The target is a DNA-formamidopyrimidine glycosylase family protein from Chitinophagaceae: MPEGPSIIILKELLLPFKNRKVMAASGYAKIDIKNLLNKKITDIKSWGKHTLICFNGFTIRIHLMMFGSYRINEEKEKANPTLRLEFSKGERINFYTCAVKILEEPLDDI

The starting binder is a nanobody of 116 residues: QVQLVESGGGLVQPGGRLRLSCAASGFTSNRPVIQWYRQSPGTERELVAAILLSKGITDYGDSVKGRFTISRDNAKTTVYLEMNSLKPEDTATYYCSAIENIRTYWGRGTQVTVSS

The two are predicted to dock like this:
């Protein structure tokens, strides 16, 4: 059973963060979160059931799965995010209960 | 200024139905996402349903999928939540929310009580 169009809605919500620099990052995702610091989002894409937050040289791949959720400029009170990205002016993207992976296929030869 | 006004809440028996309305105005773009959230005392707000106004694309929380339907008025900025097969655990304050750009707006909420 395909999920509804939640990926299309999430992409629309994330598009305003294109060209924004990550000022802080945190969360329990099994990735090297420190490498996100000071990196600029170059694009927001979707592929299948994945949301792709693209940077120069790497991409964050997010899969919401059955129980994933997100908040834009808002937090759940007692849940720790899988990944939180913070931007200027206190603006934030929070992902909860998601699969998060770094894709290092940034070759500009494609 | 974005304004969101909910209506249609009330008391209903289990198994009943109710229709909530959100009158939404003041958007400066054609890309807002309108959402329904609900909250019971002592819990976090729960996303119930969302709609991308421009395209009519919808999404639902797992607890209401198959029972609730979000829709829009094609000619106006009114968003509806049709709630069917209501259960006592659906009792909550229901909030209309909008995200335009990265700004989130909230209505004042409308109470839904499902009780015999």
């Amino acid at each position: 059973m395909p999920e509804g169009p939640s990926i299309i809605i999430l992409k629309e919500l994330l598009l305003p963060f294109k060209n924004r620099k990550v000022m802080a990052a945190s969360g329990y995702a099994k990735i090297d979160i420190k490498n996100l610091l000071n990196k600029k989002i170059t694009d927001i894409k979707s592929w299948g059931k994945h949301t792709l937050i693209c940077f120069n040289g790497f991409t964050i791949r997010i899969h919401l799965m059955m129980f994933g959720s997100y908040r834009i400029n808002e937090e759940k009170e007692k849940a720790n995010p899988t990944l939180r990205l913070e931007f200027s002016k206190g603006e934030r993207i929070n992902f909860y209960t998601c699969a998060v992976k770094i894709l290092e296929e940034p070759l500009d030869d494609i | 200024q974005v304004q969101l006004v909910e209506s249609g809440g009330g008391l209903v028996q289990p198994g009943g139905r109710l229709r909530l309305s959100c009158a939404a105005s003041g958007f400066t773009s054609n890309r807002p996402v309108i959402q329904w959230y609900r909250q019971s005392p002592g819990t976090e707000r729960e996303l119930v349903a969302a709609i991308l106004l421009s395209k009519g694309i919808t999404d639902y929380g797992d607890s209401v999928k198959g029972r609730f339907t979000i829709s829009r008025d094609n000619a106006k900025t009114t968003v509806y939540l049709e709630m069917n097969s209501l259960k006592p655990e659906d009792t909550a304050t229901y909030y209309c929310s909008a995200i335009e750009n990265i700004r989130t707006y909230w209505g004042r909420g409308t109470q839904v009580t499902v009780s015999s």

The site combines a target helix, bearing I8, I9, E12, L13, P16 and F17, with a strand and loop running from Y70 to K78. Target P5, S6 and E91 also take part. Numbering is sequential along each chain and follows no antibody scheme.

In the binder's first recognition loop, CDR1, R31 forms a salt bridge with target E12, and V33 rests on I9 and L13. From CDR2, L52 meets target E12, I57 meets P5 and I8, and D59 meets S6. From CDR3, I99 lies against target L13, and I102 against P16, F17 and E91. Binder framework residues E44, R45 and W106 reach the strand and loop.

All structures and binding outcomes here are computed, not measured. Each step makes one or more swaps in the best binder so far, called the reference, and is compared with it.

## Step 1: Position 52

Provided the swap of L to Y at position 52 is present, the binder's hold is predicted to loosen sharply. Leucine lies against target E12, whereas the tyrosine variant has no reliable placement. An aromatic ring may be too bulky so near the helix. The starting design remains the reference.

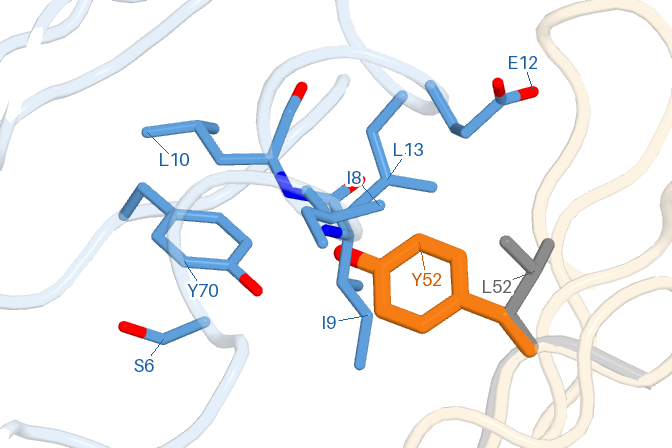
L to Y at position 52 is overlaid on the earlier pose, with the old side chain gray, the new one orange and target residues, including I9, E12 and L13, blue. Dashes in these pictures mark polar contacts in a single prediction; the text counts only contacts that most of the models share.

## Step 2: Positions 50, 102 and 104

In the variant with A to W at position 50, I to E at position 102 and T to E at position 104, the predicted hold is far weaker. In the reference, A50 grazes target I9, T104 grazes I72 and E74, and I102 covers P16 and F17. No dependable complex emerges after the swaps, and all are dropped. Crowding by tryptophan or repulsion from target E74 and E91 could be responsible.

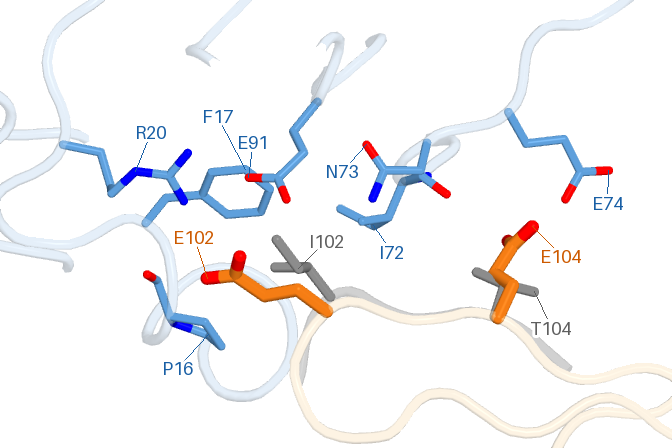
I to E at position 102 and T to E at position 104 are overlaid on the earlier pose near target F17, E74 and E91.

## Step 3: Positions 33, 101 and 102

The binder receives V to I at position 33, N to D at position 101 and I to W at position 102. The computed outcome is a large decline in binding. V33 and I102 originally sit on the target helix, with N101 just brushing its P16. The variant cannot be placed with confidence and is discarded. Added bulk is a plausible cause, but no single swap can be blamed.

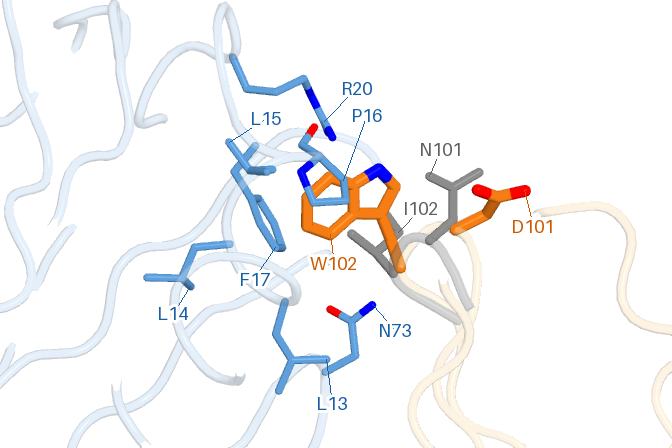
I to W at position 102 and N to D at position 101 are overlaid on the earlier pose beside target P16 and F17.

## Step 4: Position 58

With T to S at position 58, the binder's hold is expected to stay about the same. Both side chains make only glancing contact from CDR2 with target P5 and I9, so threonine's methyl group seems to matter little here. The reference keeps threonine.

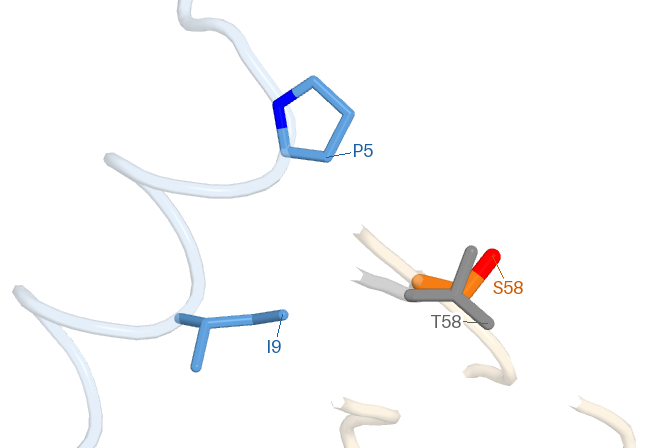
T to S at position 58 is shown with target P5 and I9.

## Step 5: Positions 33, 34 and 58

In the variant with V to L at position 33, I to L at position 34 and T to I at position 58, the modelled hold is weaker. L33 still meets target I9 and L13, position 34 still has no steady contact, and I58 only skims P5.

Elsewhere, binder K55 replaces R31 in the salt bridge to target E12, R45 loses a backbone hydrogen bond to target R71, and T104 settles against target E74. The larger L33 may shift the binder, although its effect is not isolated. The swaps are dropped.

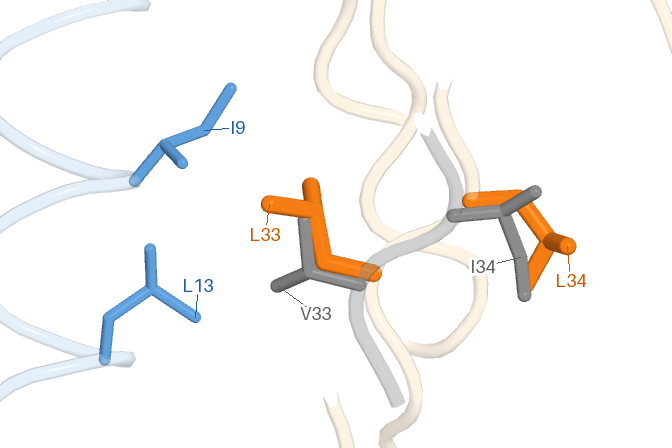
V to L at position 33 and I to L at position 34 appear with target I9 and L13.

## Step 6: Position 52

One swap is made, L to I at position 52, and predicted binding declines. Isoleucine keeps the contact with target E12 and adds I9. Binder A50 also reaches I9 and K55 pairs with E12, but V33 trades I9 for E12, and E44 stops packing against target E77. Branching nearer the backbone may disturb the fit despite the new contacts. Leucine stays.

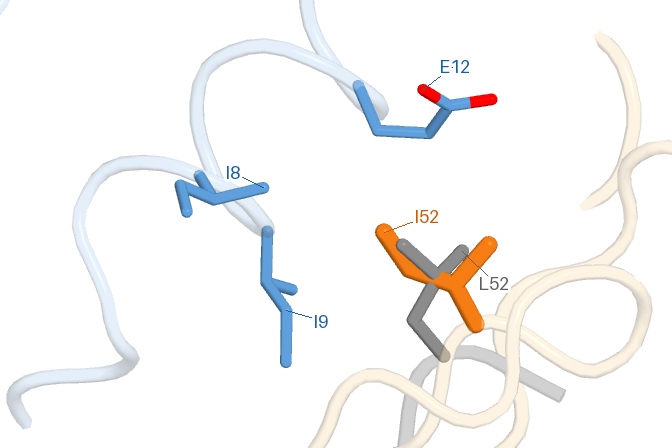
L to I at position 52 is shown with target I8, I9 and E12.

## Step 7: Position 58

Provided T to I at position 58 is the only swap, the hold is predicted to remain much as it is. The faint contacts with target P5 and I9 disappear at no evident cost, which points toward position 33 or 34 for the decline in step 5. The reference is unchanged.

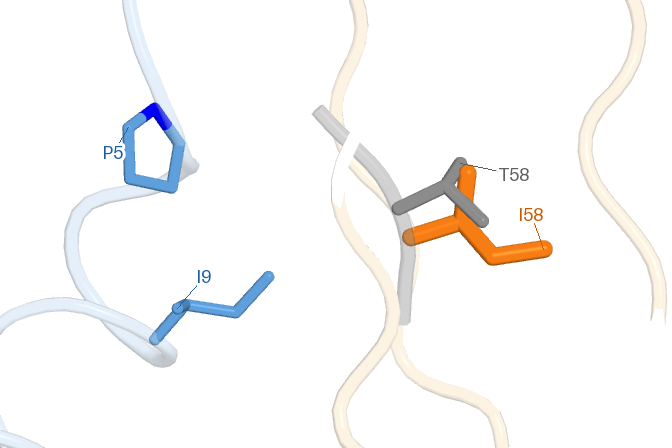
T to I at position 58 appears with target P5 and I9.

## Step 8: Position 52

In the variant with L to F at position 52, the computed hold is far weaker. Leucine's fit against target E12 gives way to an uncertain arrangement. Because phenylalanine lacks tyrosine's hydroxyl and fares similarly, the ring itself is the likely obstacle. Leucine is retained.

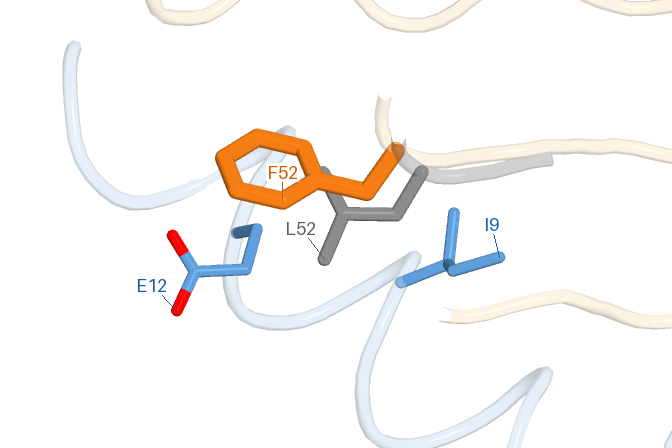
L to F at position 52 is shown with target I9 and E12.

## Step 9: Position 102

The binder is changed by I to N at position 102, and the predicted outcome is a steep decline in binding. Isoleucine rests on target P16, F17 and E91 while its backbone hydrogen bonds to N73. With asparagine, no trustworthy complex is found, suggesting that the proline and phenylalanine rings need a nonpolar partner. The swap is dropped.

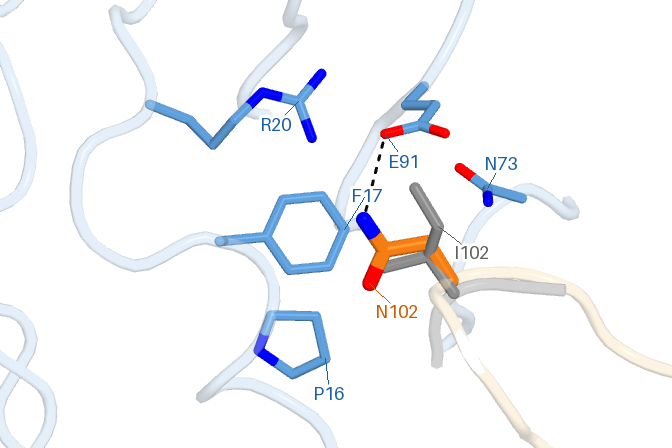
I to N at position 102 appears with target P16, F17, N73 and E91.

## Step 10: Positions 54, 59 and 102

Provided S to R at position 54, D to E at position 59 and I to V at position 102 are present, the hold is predicted to tighten. Position 54 has no steady contact before or after. Where D59 simply rests on target S6, the longer E59 lies against P5 and hydrogen bonds to Y70 and the S6 backbone. V102 preserves isoleucine's contacts.

Binder I99 now reaches target I72, and T104 hydrogen bonds to target N73. The binder gives up hydrogen bonds to target K78 and R71, and its I57 leaves P5. Glutamate's reach and a closer seating of CDR3 around valine may both help, but neither is tested alone. This variant becomes the reference.

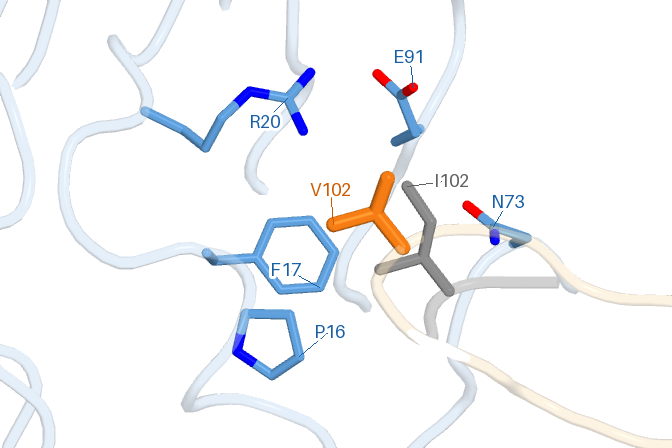
I to V at position 102 is shown with target P16, F17, N73 and E91.

## Step 11: Position 104

In the variant with T to H at position 104, the predicted hold is weaker. Threonine nestles against target N73 and hydrogen bonds to it, while histidine merely brushes I72 and E74. Binder R45 and W106 lose their contacts with E74, and I99 loses I72, although R54 gains a salt bridge to target E12. The ring probably fits poorly against this loop, and threonine stays.

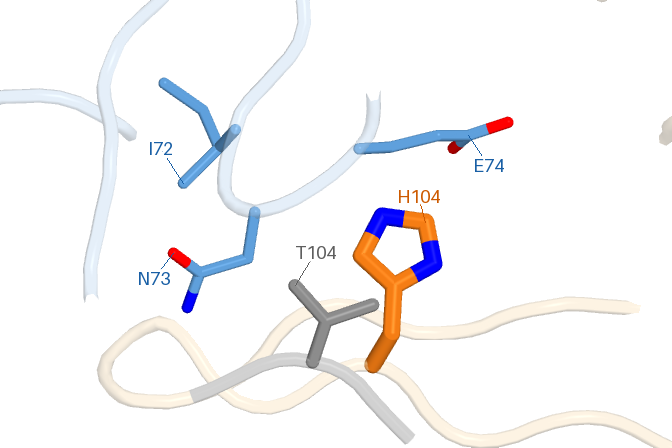
T to H at position 104 appears with target I72, N73 and E74.

## Step 12: Position 99

The swap is I to V at position 99, and the computed outcome is a large decline in binding. Isoleucine spans target L13 and I72, but valine, one carbon smaller, reaches only L13. Hydrogen bonds to target Y70 and N73 vanish as those to K78 and R71 return, and binder V33 leaves I9. Bridging helix and strand thus appears important to the reference, which keeps isoleucine.

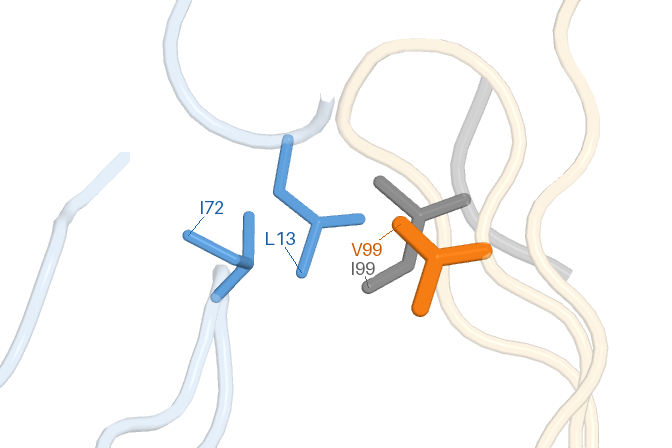
I to V at position 99 is shown with target L13 and I72.

## Step 13: Position 52

With L to P at position 52, the hold is expected to loosen greatly. The variant has no convincing position on the target. Proline may lack the reach to replace leucine against target E12, or its constrained backbone may distort CDR2. The swap is discarded.

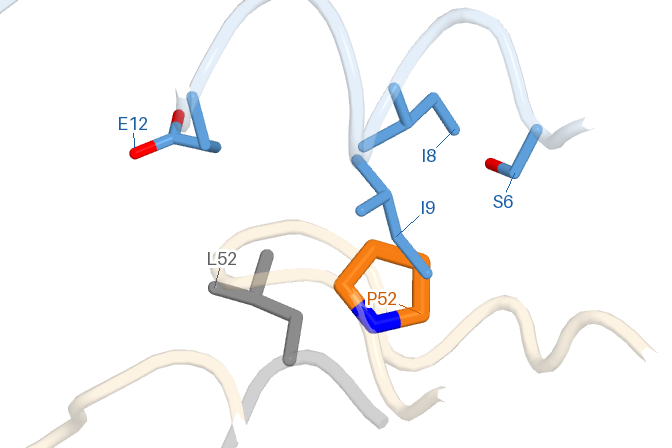
L to P at position 52 is overlaid on the earlier pose near target I8, I9 and E12.

## Step 14: Positions 33, 59 and 102

In the variant with V to L at position 33, E to D at position 59 and V to I at position 102, the modelled hold is far weaker. L33 retains target I9 and L13, D59 contacts P5 and S6 but misses Y70, and I102 adds I72 to valine's contacts.

Binder I99 loses target I72 and T104 loses its bond to N73, while L52, K55 and I57 gain contacts around the helix. I102 may displace I99, but the combined swaps leave the cause open. The reference stands.

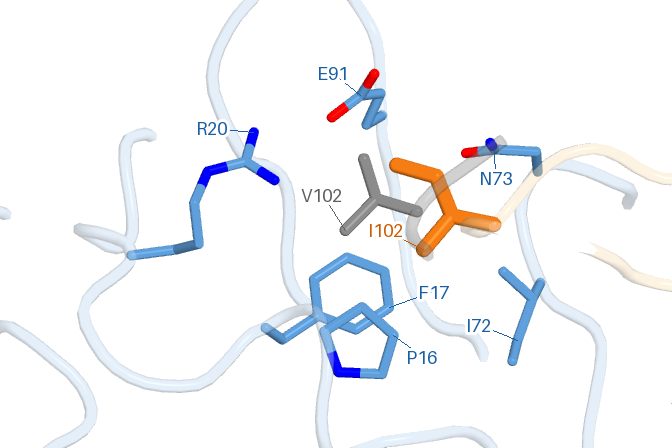
V to I at position 102 appears with target P16, F17, I72 and N73.

## Step 15: Position 58

The binder again receives T to S at position 58, and the predicted outcome is an improvement in binding. Threonine grazes target S6 and I9, serine grazes only I9, and binder E59 loses its contact with P5. These contacts do not explain the gain. The same swap is neutral in step 4, so its effect seems to depend on the surrounding sequence. This variant becomes the reference.

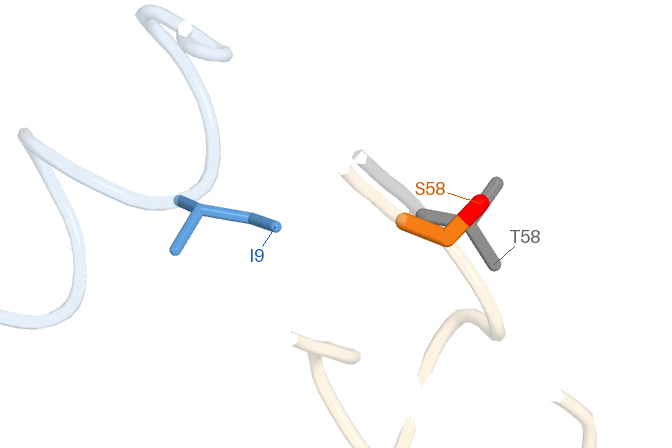
T to S at position 58 is shown with target I9.

## Step 16: Positions 31, 50 and 58

Provided R to N at position 31, A to V at position 50 and S to V at position 58 are present, the hold is predicted to loosen sharply. The short, neutral N31 scarcely reaches target E12, arginine's salt bridge partner. V50 sits more fully on target I9 than alanine does, as V33 leaves it, and position 58 remains peripheral. Losing arginine may be costly even though binder K55 takes up E12, but the valines could contribute. None of these swaps is kept.

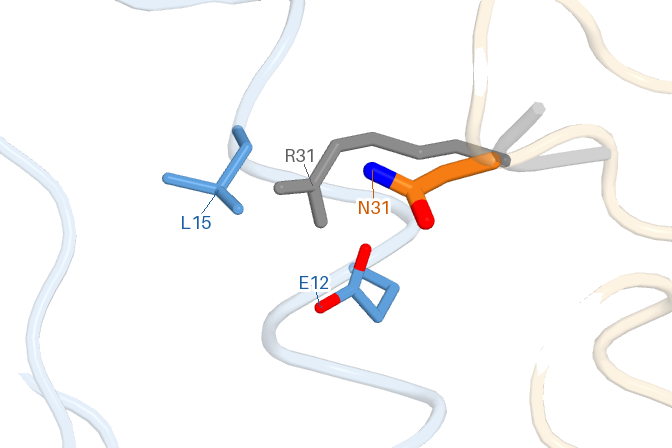
R to N at position 31 appears with target E12 and L15.

## The resulting design

The best design overall comes from step 15: QVQLVESGGGLVQPGGRLRLSCAASGFTSNRPVIQWYRQSPGTERELVAAILLRKGISEYGDSVKGRFTISRDNAKTTVYLEMNSLKPEDTATYYCSAIENVRTYWGRGTQVTVSS

It carries S to R at position 54, T to S at position 58, D to E at position 59 and I to V at position 102. Its predicted binding is far better than that of the starting design, with moderate confidence in the modelled interface.

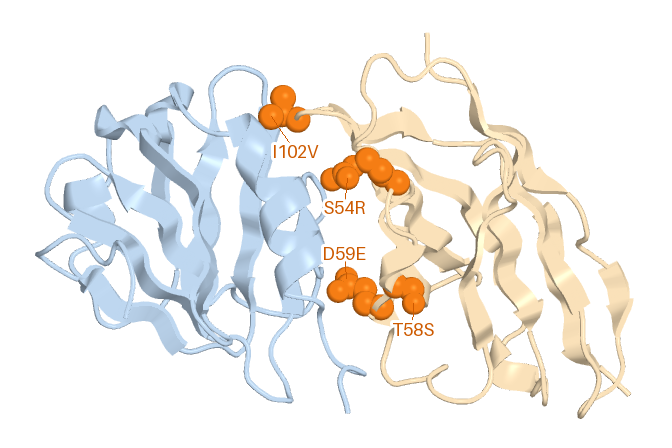
The whole final complex shows the target in pale blue, the binder in pale orange and the side chains that differ from the start as orange spheres.

## What the target wants

The predictions favor closely sized aliphatic side chains on the binder: V33 against target I9 and L13, L52 against E12, I99 across L13 and I72, and V102 on P16 and F17. Around these they favor a positive R31 for target E12, a long acidic E59 for Y70, a small hydroxyl-bearing T104 for N73, and serine at position 58. Support for R31, V33, E59 and valine over isoleucine at 102 comes only from combined swaps. Framework residues E44, R45, L47 and W106 contact the target's strand and loop but are never varied.

The predictions argue against rings or branching near the backbone at binder position 52, shortening at 99, polar side chains at 102 and histidine at 104. They also caution against pursuing new contacts for their own sake, since every variant that gains a salt bridge to target E12 from binder R54 or K55 is predicted to bind more weakly.